# Editing a minibinder against a precorrin-2 dehydrogenase family protein

The target is a precorrin-2 dehydrogenase/sirohydrochlorin ferrochelatase family protein from Sulfurihydrogenibium azorense, possibly a single domain of it.

Target sequence: MNPFPIILNIRDKKFLVIGGGKVATEKIKRLLIFTKNITILSPDLTSELKEIVDKEHLTYISQKYAPELISDYDIIIVAVNDIELQKKIYQYAKKITSYVTL

Starting binder: DPFPLRLIIFFFPDDDDDDDDDAMVIIPGRRPFRGRVRFVPVGDDDDDDDDVPVLIIDPYEEDD

The predicted pose of the binder on its target:
């Protein structure tokens, strides 16, 4: 009943950020305070995010979402505005995370 | 890779400028849940050498 906070050490975690818009840009700016192990997956990026990628030397994969890309990362940040894409990623994420419980 | 534990966080487009973000969170072995997500250094000293970067997820009260 009472929810407990979940506290995760993220020092050595690989982050995948799916999305290249305003939400993705804001989350990446926050993450950069703590880590540079960030990969961005999006067909295109905002001008601000392109500058951040170049300045901070982040890994950028200029592609549409593909579910096989998730398996290489520890923490997946979904920051897309497209609700249909969010649903696709959510359905896939449920399958791969529940696989351990089967 | 003996523990392929993935954390998947869906951030919603939020019109607040808060540091707290409303999200849907998927963790292996748990049902998906809504919560508030923050990135914080954990350290209480003036010295930054002791800080450990953490992700704090506060689940919303949910019993459905």
């Amino acid at each position: 009943m009472n929810p407990f906070p979940i506290i995760l050490n993220i020092r050595d975690k690989k982050f995948l950020v799916i999305g290249g818009g305003k939400v993705a840009t804001e989350k990446i700016k926050r993450l950069l305070i703590f880590t540079k192990n960030i990969t961005i997956l999006s067909p295109d990026l905002t001008s601000e995010l392109k500058e951040i990628v170049d300045k901070e030397h982040l890994t950028y994969i200029s592609q549409k979402y593909a579910p096989e890309l998730i398996s290489d990362y520890d923490i997946i940040i979904v920051a897309v505005n497209d609700i249909e894409l969010q649903k696709k990623i959510y359905q896939y994420a449920k399958k791969i995370t529940s696989y351990v419980t089967l | 890779d003996p523990f392929p534990l993935r954390l998947i966080i869906f951030f919603f487009p939020d019109d607040d400028d808060d540091d707290d973000d409303d999200a849907m969170v998927i963790i292996p072995g748990r049902r998906p849940f809504r919560g508030r997500v923050r990135f914080v250094p954990v350290g209480d000293d003036d010295d930054d050498d002791d800080d450990v970067p953490v992700l704090i997820i506060d689940p919303y009260e949910e019993d459905d």

Nothing here is measured at the bench: all structures and effects on binding are computed predictions.

## Asp19→Gly, Asp51→Glu, Tyr60→Gln

The backbones of binder loop residues Asp19 and Asp51 hydrogen-bond to target Arg30 and Arg11, respectively, while binder Tyr60 grazes target Pro3. Basically, these edits leave predicted binding where it is, so the starting design remains the baseline. Gly19 and Glu51 keep the bonds, presumably because neither bond needs a side chain. Gln60 finds no lasting partner.

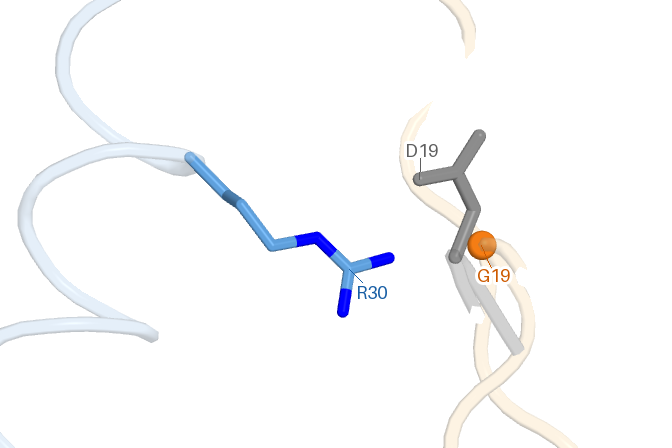
Binder Asp19→Gly near target Arg30, with the old side chain gray, the new one orange and target residues blue. Only one of the repeated predictions is pictured each time, with dashes for its possible hydrogen bonds; the description keeps to bonds found in a majority of the models.

## Leu7→Val, Phe10→Ile, Phe11→Leu

In the binder's first strand, Leu7 rests on target Ile75, Phe10 on target Val78, Ile89 and Tyr90, and Phe11 on target Lys27 and Ile77. The variant is expected to bind more tightly and becomes the baseline. Val7 loses its side-chain contact, Ile10 trades target Ile89 for Gln86, and Leu11 adds target Ala79. Backbone pairing persists. Smaller aliphatic groups may fit better along this strand, though no edit is tested alone.

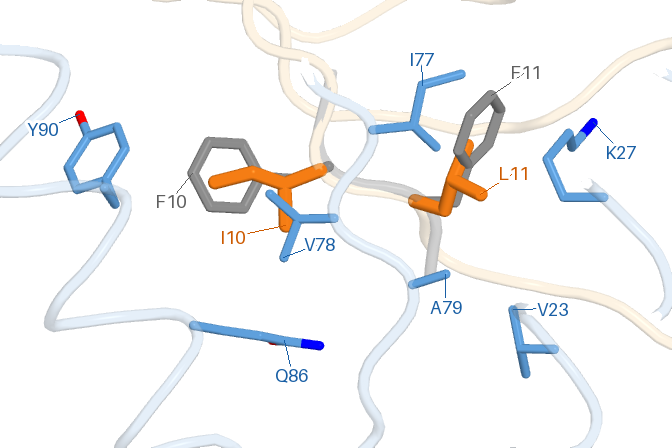
Binder Phe11→Leu and Phe10→Ile among target residues including Lys27, Ile77, Ala79, Gln86 and Tyr90.

## Asp51→Gly, Val54→Ser, Asp58→Phe

Binder Asp51 bonds through its backbone to target Arg11. In the binder's fourth strand, Val54 covers target Ile7 and Leu8, and Asp58 brushes target Pro5. Flag on this set: no predicted change in affinity, and the baseline stays. Gly51 and Ser54 make only faint contact, while Phe58 settles against target Pro5. Losses and gains may cancel.

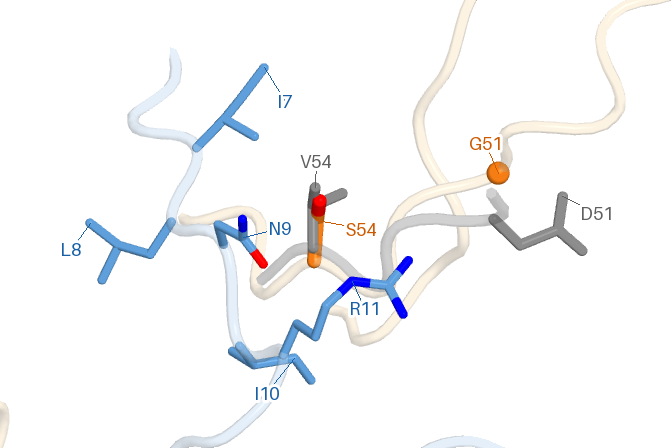
Binder Val54→Ser and Asp51→Gly beside target Ile7, Leu8 and Arg11.

## Ile9→Val, Ile10→Val, Glu61→Ala

Binder Ile9 pairs with the backbone of target Ile76 and Val78, binder Ile10 touches target Val78, Gln86 and Tyr90, and binder Glu61 hydrogen-bonds to target Met1. According to the prediction, the variant binds about as well as the baseline and is set aside. Val9 keeps the pairing and meets target Ile77, Val10 retains only target Val78, and Ala61 loses the bond. Valine suits strands, which may explain the tolerance.

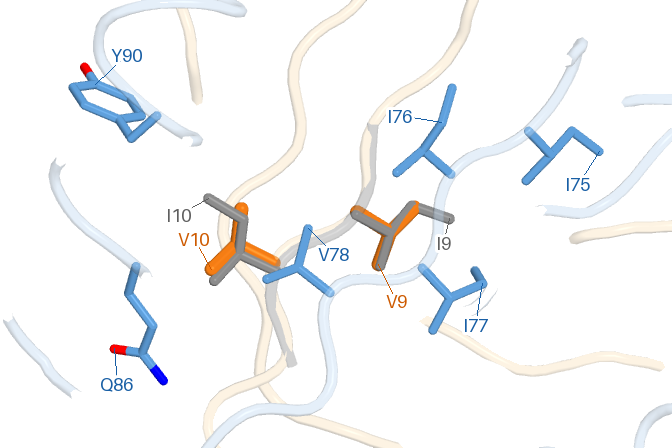
Binder Ile9→Val and Ile10→Val with target Ile76, Ile77, Val78, Gln86 and Tyr90.

## Pro41→Trp, Val54→Ser, Asp58→His

Binder Pro41, in the third strand, lies against target Phe34. Binder Val54 covers target Ile7 and Leu8, and binder Asp58 skims target Pro5. With these edits introduced, predicted affinity rises, and this is the new baseline. Trp41 stays on target Phe34, His58 leans on target Pro5, and binder Ile56 gains target Ile7. Ser54 and a ring at 58 have already appeared together without benefit, so the broad tryptophan face is a plausible, unisolated contributor.

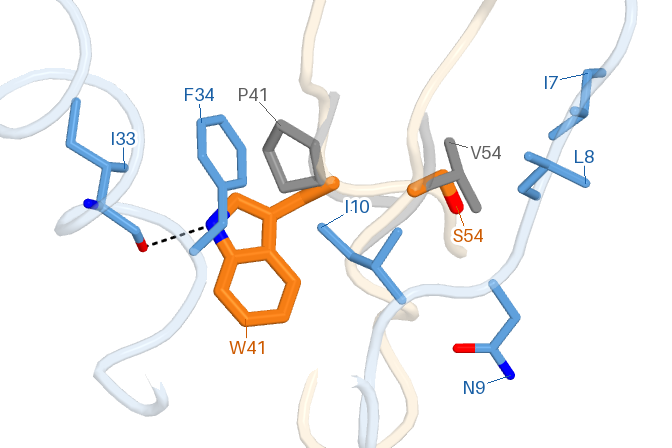
Binder Val54→Ser and Pro41→Trp with target Ile7, Leu8, Ile33 and Phe34.

## Phe3→Lys, Leu11→Ala, Asp19→Gln

Binder Phe3 has no stable target contact, and binder Asp19 now only grazes target Arg30. Binder Leu11 nestles among target Lys27, Ile77 and Ala79. Basically, the edits push predicted binding downward and are dropped. Lys3 and Gln19 interact as little as their predecessors, but Ala11 keeps only its backbone bond to target Val78. Lost hydrophobic burial at 11 is the likeliest cause.

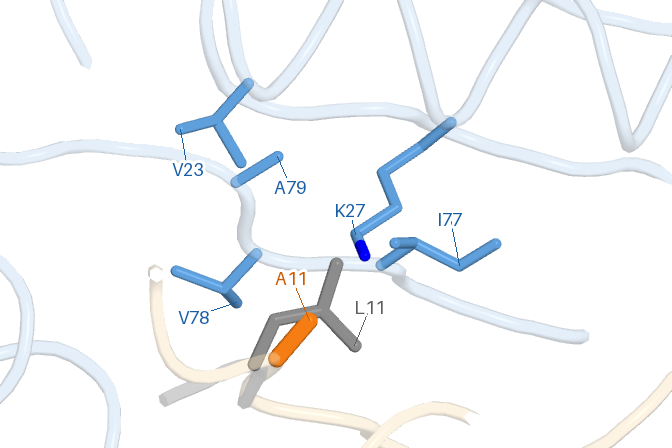
Binder Leu11→Ala beside target Lys27, Ile77, Val78 and Ala79.

## Trp41→Tyr, Ile56→Val, Glu61→Gln

Binder Trp41, Ile56 and Glu61 contact target Phe34, Ile7 and Pro3, respectively. In the model, the variant should bind as well as the baseline, which stands. Tyr41 keeps its partner and hydrogen-bonds to the backbone of target Ile33, Val56 holds target Ile7, and Gln61 bonds to the backbone of target Met1. Conservative swaps seem to preserve the packing, and the added bonds bring no evident benefit.

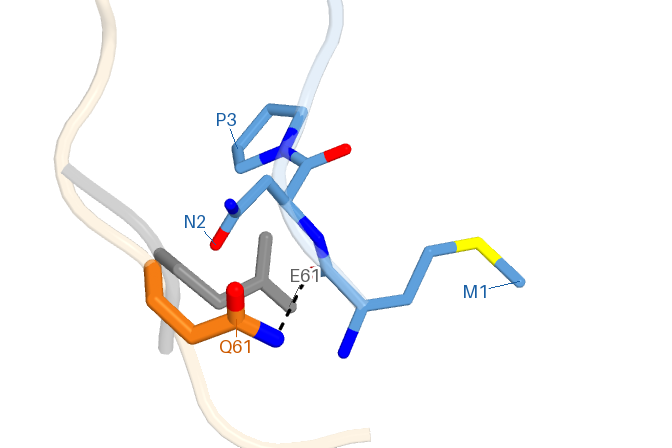
Binder Glu61→Gln near target Met1, Asn2 and Pro3.

## Asp19→Asn, Asp50→Phe, Ile56→Ala

Binder loop residues Asp19 and Asp50 lightly touch target Arg30 and Arg11, respectively, and binder Ile56 sits against target Ile7. Flag on this set: a large predicted affinity loss, so it is discarded. The model cannot place the binder reliably, leaving no contacts to read. Alanine offers less hydrophobic surface and strand preference than isoleucine or valine, but the loop edits could also be responsible.

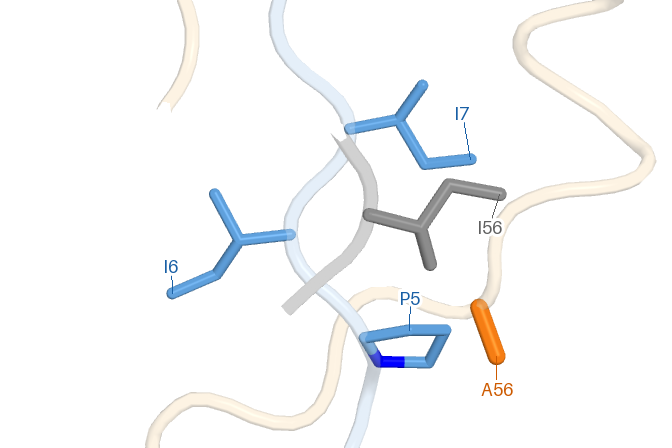
Binder Ile56→Ala with target Pro5, Ile6 and Ile7, the variant laid onto the baseline's pose.

## Pro53→Val, Leu55→Tyr, Glu61→Leu

Binder Pro53 and Leu55 pair with the backbone of target Ile10 and Leu8, respectively, and lean on those residues. Pro53 also touches target Arg11, and binder Glu61 meets target Pro3. According to the prediction, the variant binds far worse, and the baseline is kept. No dependable arrangement of the complex emerges. Tyrosine may crowd the strand junction, or losing proline may loosen the strand's entry.

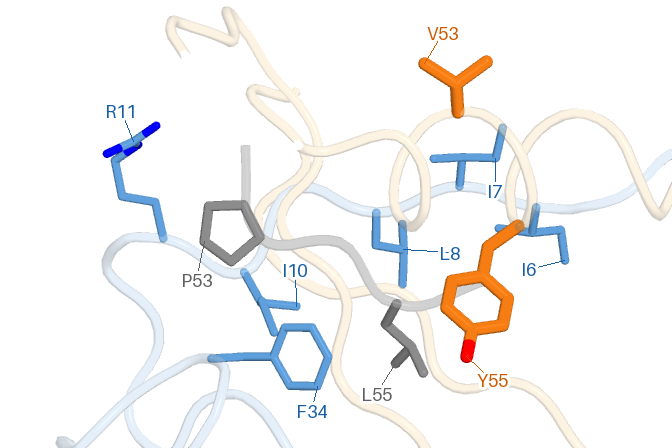
Binder Leu55→Tyr and Pro53→Val with target Leu8, Ile10 and Arg11, the variant laid onto the baseline's pose.

## Asp18→Pro, Ser54→Lys, Ile57→Val

The backbones of binder Asp18 and Ile57 bond to target Arg30 and Ile6, respectively, while binder Ser54 skims target Ile7, Leu8 and Ile10. With these edits introduced, predicted affinity holds steady, and they are not carried forward. Both bonds survive, and Lys54 lies along target Ile7. Position 54 appears exposed enough to accept a charge.

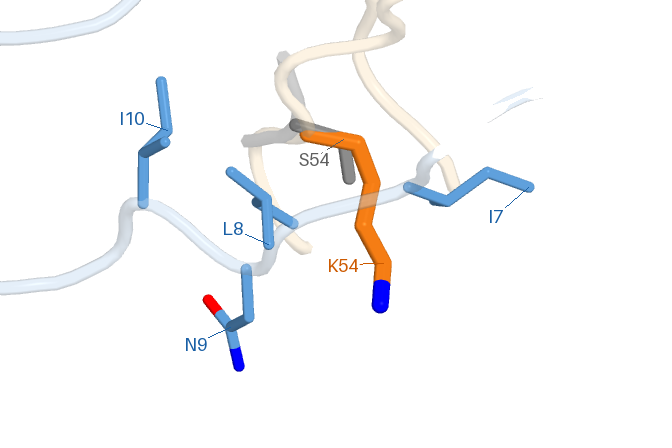
Binder Ser54→Lys beside target Ile7, Leu8, Asn9 and Ile10.

## Asp51→Asn, Leu55→Met, Glu61→Asp

Binder Asp51 bonds to target Arg11, binder Leu55 pairs with and rests on target Leu8, and binder Glu61 touches target Pro3. Basically, predicted binding goes nowhere, and the baseline is unchanged. Asn51 and Met55 keep the backbone bonds, the methionine side chain turns to target Ile75, and Asp61 grazes target Met1. A flexible hydrophobic chain apparently substitutes for leucine.

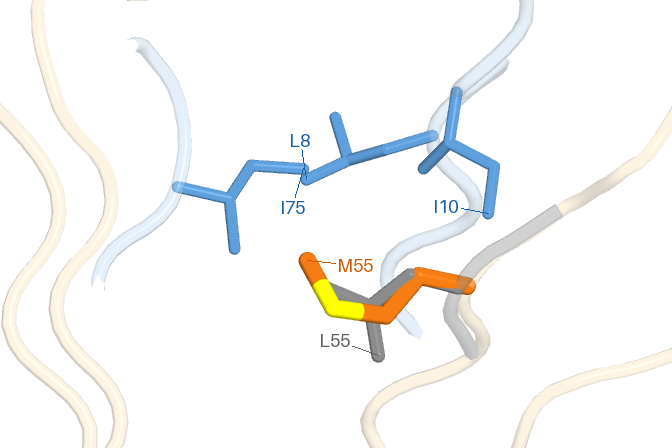
Binder Leu55→Met with target Leu8, Ile10 and Ile75.

## Ile8→Ser, Asp21→Phe, Phe33→Leu

Binder Ile8 fits against target Ile76 and Ala93, binder Asp21 forms a salt bridge with target Lys27, and binder Phe33 contacts target Ile6. The variant is expected to bind less tightly and is dropped. The binder shifts, with Ser8 and Ile9 now bonding to target Asp74, which suggests a slipped strand register. Phe21 meets target Lys27 and Ile77 without a salt bridge, and Leu33 hardly reaches target Ile6. Any of these losses could contribute.

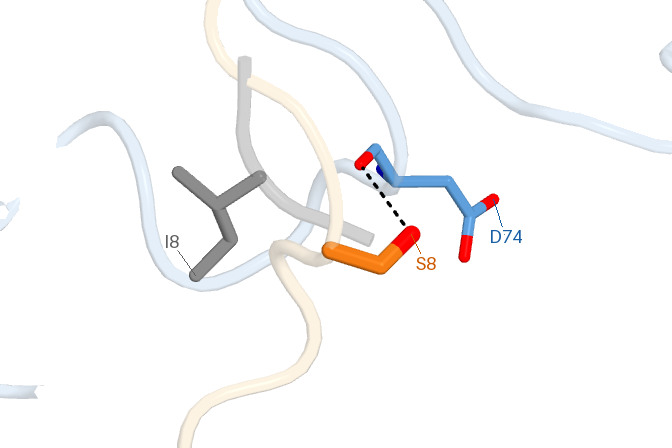
Binder Ile8→Ser near target Asp74, the old binder laid onto the new pose.

## Ile8→Leu, Ile9→Lys, Asp18→Leu

Binder Ile8 contacts target Ile76 and Ala93. Binder Ile9 pairs with target Ile76 and Val78 and touches Ile77, and binder Asp18 bonds to target Arg30. Flag on this set: a steep predicted fall in affinity, so the baseline stays. The binder repositions, none of the new residues holds a contact, and binder Met24 pairs with target Val78 instead. The cost of burying lysine's charge on a hydrophobic surface is a likely, though unisolated, cause.

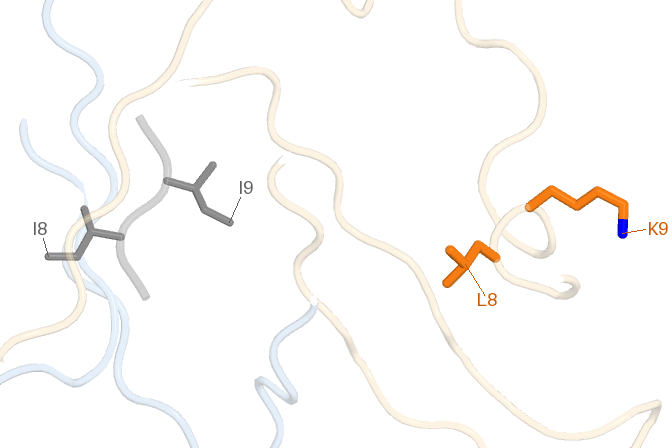
Binder Ile8→Leu and Ile9→Lys, the old binder laid onto the new pose, with no target residue close enough to draw.

## Val7→Trp, Ile9→Phe, Ser54→Ile

Binder Val7 and Ile9 pair with the target backbone at Asp74, Ile76 and Val78, with Ile9 also touching target Ile77. Binder Ser54 brushes target Ile7, Leu8 and Ile10. According to the prediction, this variant binds much like the baseline and is not adopted. Pairing holds, Trp7 reaches target Ile6 and Leu8, Phe9 spans target Ile75 and Ile77, and Ile54 meets target Ile7. There seems to be room for aromatics, although weakened contacts at binder Arg6 may offset their extra surface.

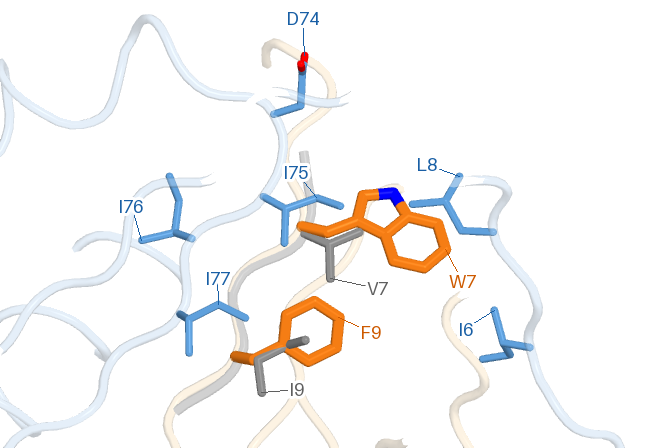
Binder Val7→Trp and Ile9→Phe with target Ile6, Leu8, Ile75 and Ile77.

## Asp19→Phe, Ser54→Gly, Leu55→His

Binder Asp19 grazes target Arg30, binder Ser54 skims target Ile7, Leu8 and Ile10, and binder Leu55 pairs with and leans on target Leu8. With these edits introduced, predicted affinity falls sharply, and they are discarded. The model finds no trustworthy binding mode. Glycine may destabilize the strand, and histidine, like tyrosine, puts a polar ring where leucine and methionine fit. A role for Phe19 cannot be excluded.

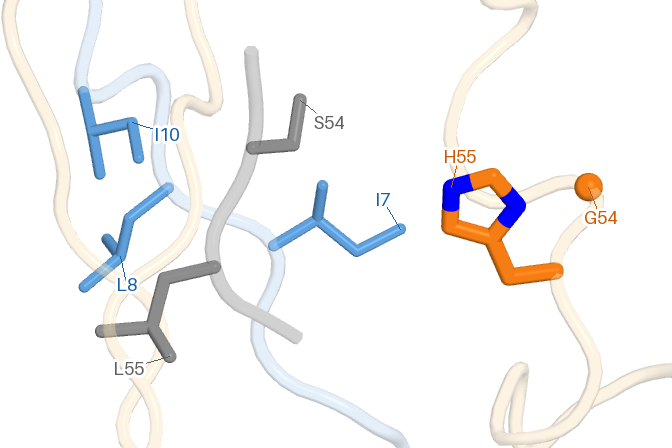
Binder Leu55→His and Ser54→Gly with target Ile7, Leu8 and Ile10, the variant laid onto the baseline's pose.

## Pro2→Ser, Leu5→Tyr, Val40→Thr

Binder Pro2 has no lasting target contact, binder Leu5 brushes target Leu8 and Asp74, and binder Val40 skims target Phe34. Basically, the edits leave predicted binding level, and the baseline remains. Ser2 stays unengaged, while Tyr5 and Thr40 make only glancing contact. These positions are probably too peripheral for such swaps to matter.

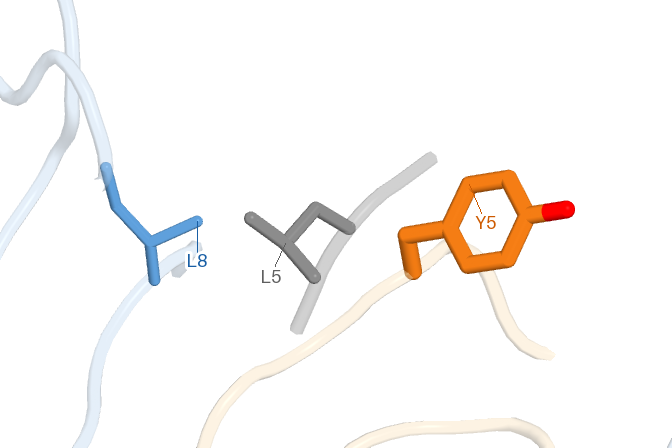
Binder Leu5→Tyr near target Leu8.

## Arg6→Lys, Pro28→Thr, Val40→Ala

Binder loop residue Arg6 lies against target Ile70, Ser71 and Ile76 and hydrogen-bonds to the backbone of target Ser71 and Tyr73. Binder Pro28 and Val40 graze target Thr97 and Phe34, respectively. In the model, the variant should bind more tightly, and it becomes the baseline. Lys6 bonds to the backbone of target Ile70 and Tyr73 and lays its chain along target Ile70, Ile76 and Ile96. Thr28 and Ala40 remain marginal. Lysine's slimmer tip may fit better here, though the other edits could help by adjusting the binder's fold.

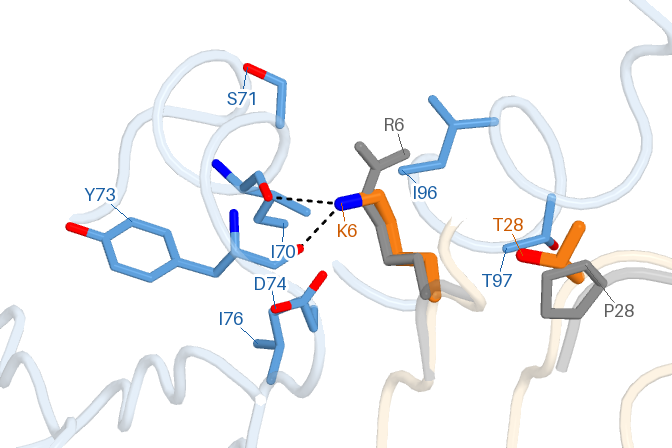
Binder Arg6→Lys and Pro28→Thr with target residues including Ile70, Tyr73, Ile76, Ile96 and Thr97.

## The resulting design

The best design carries Arg6→Lys, Leu7→Val, Phe10→Ile, Phe11→Leu, Pro28→Thr, Val40→Ala, Pro41→Trp, Val54→Ser and Asp58→His. It is predicted to bind far better than the start, with a confidently modelled interface.

Final binder: DPFPLKVIIILFPDDDDDDDDDAMVIITGRRPFRGRVRFAWVGDDDDDDDDVPSLIIHPYEEDD

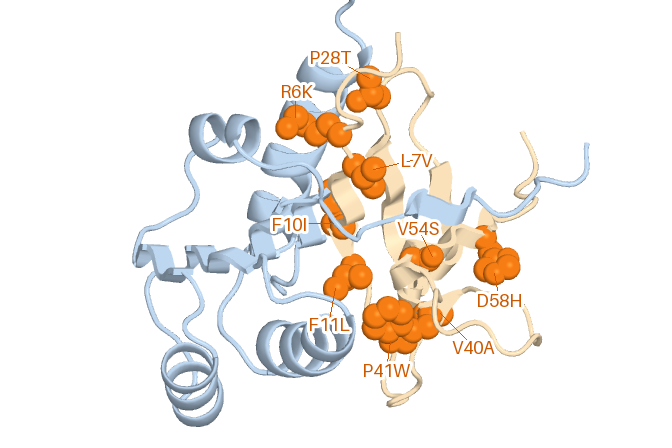
The whole final complex, with the target pale blue, the binder pale orange and side chains that differ from the start as orange spheres.

## What this target wants from a binder

The predictions favor backbone pairing along two target strands: binder positions 7 to 11 against target Asp74 to Val78, and binder positions 53 to 57 against target Ile6 to Ile10.

In the first segment, they favor hydrophobic side chains: isoleucine at 8, isoleucine or valine at 10, and leucine at 11, with aromatics tolerated at 7 and 9. Lysine at 6 can combine hydrophobic contact with bonds to the target backbone. In the second segment, they favor proline at 53, leucine or methionine at 55, and isoleucine or valine at 56 and 57. Elsewhere, the best design sets aromatics at binder positions 39 and 41 against target Phe34, and binder Asp21 opposite target Lys27. Binder positions 51, 54 and 61 accept varied residues.

The changes to avoid, each seen only alongside other edits, are charge at binder position 9, serine or leucine at 8, alanine at 11 or 56, glycine at 54 and polar rings at 55. Extra contacts alone do not reliably raise predicted affinity, while every large predicted loss involves an edit within one of the paired strands.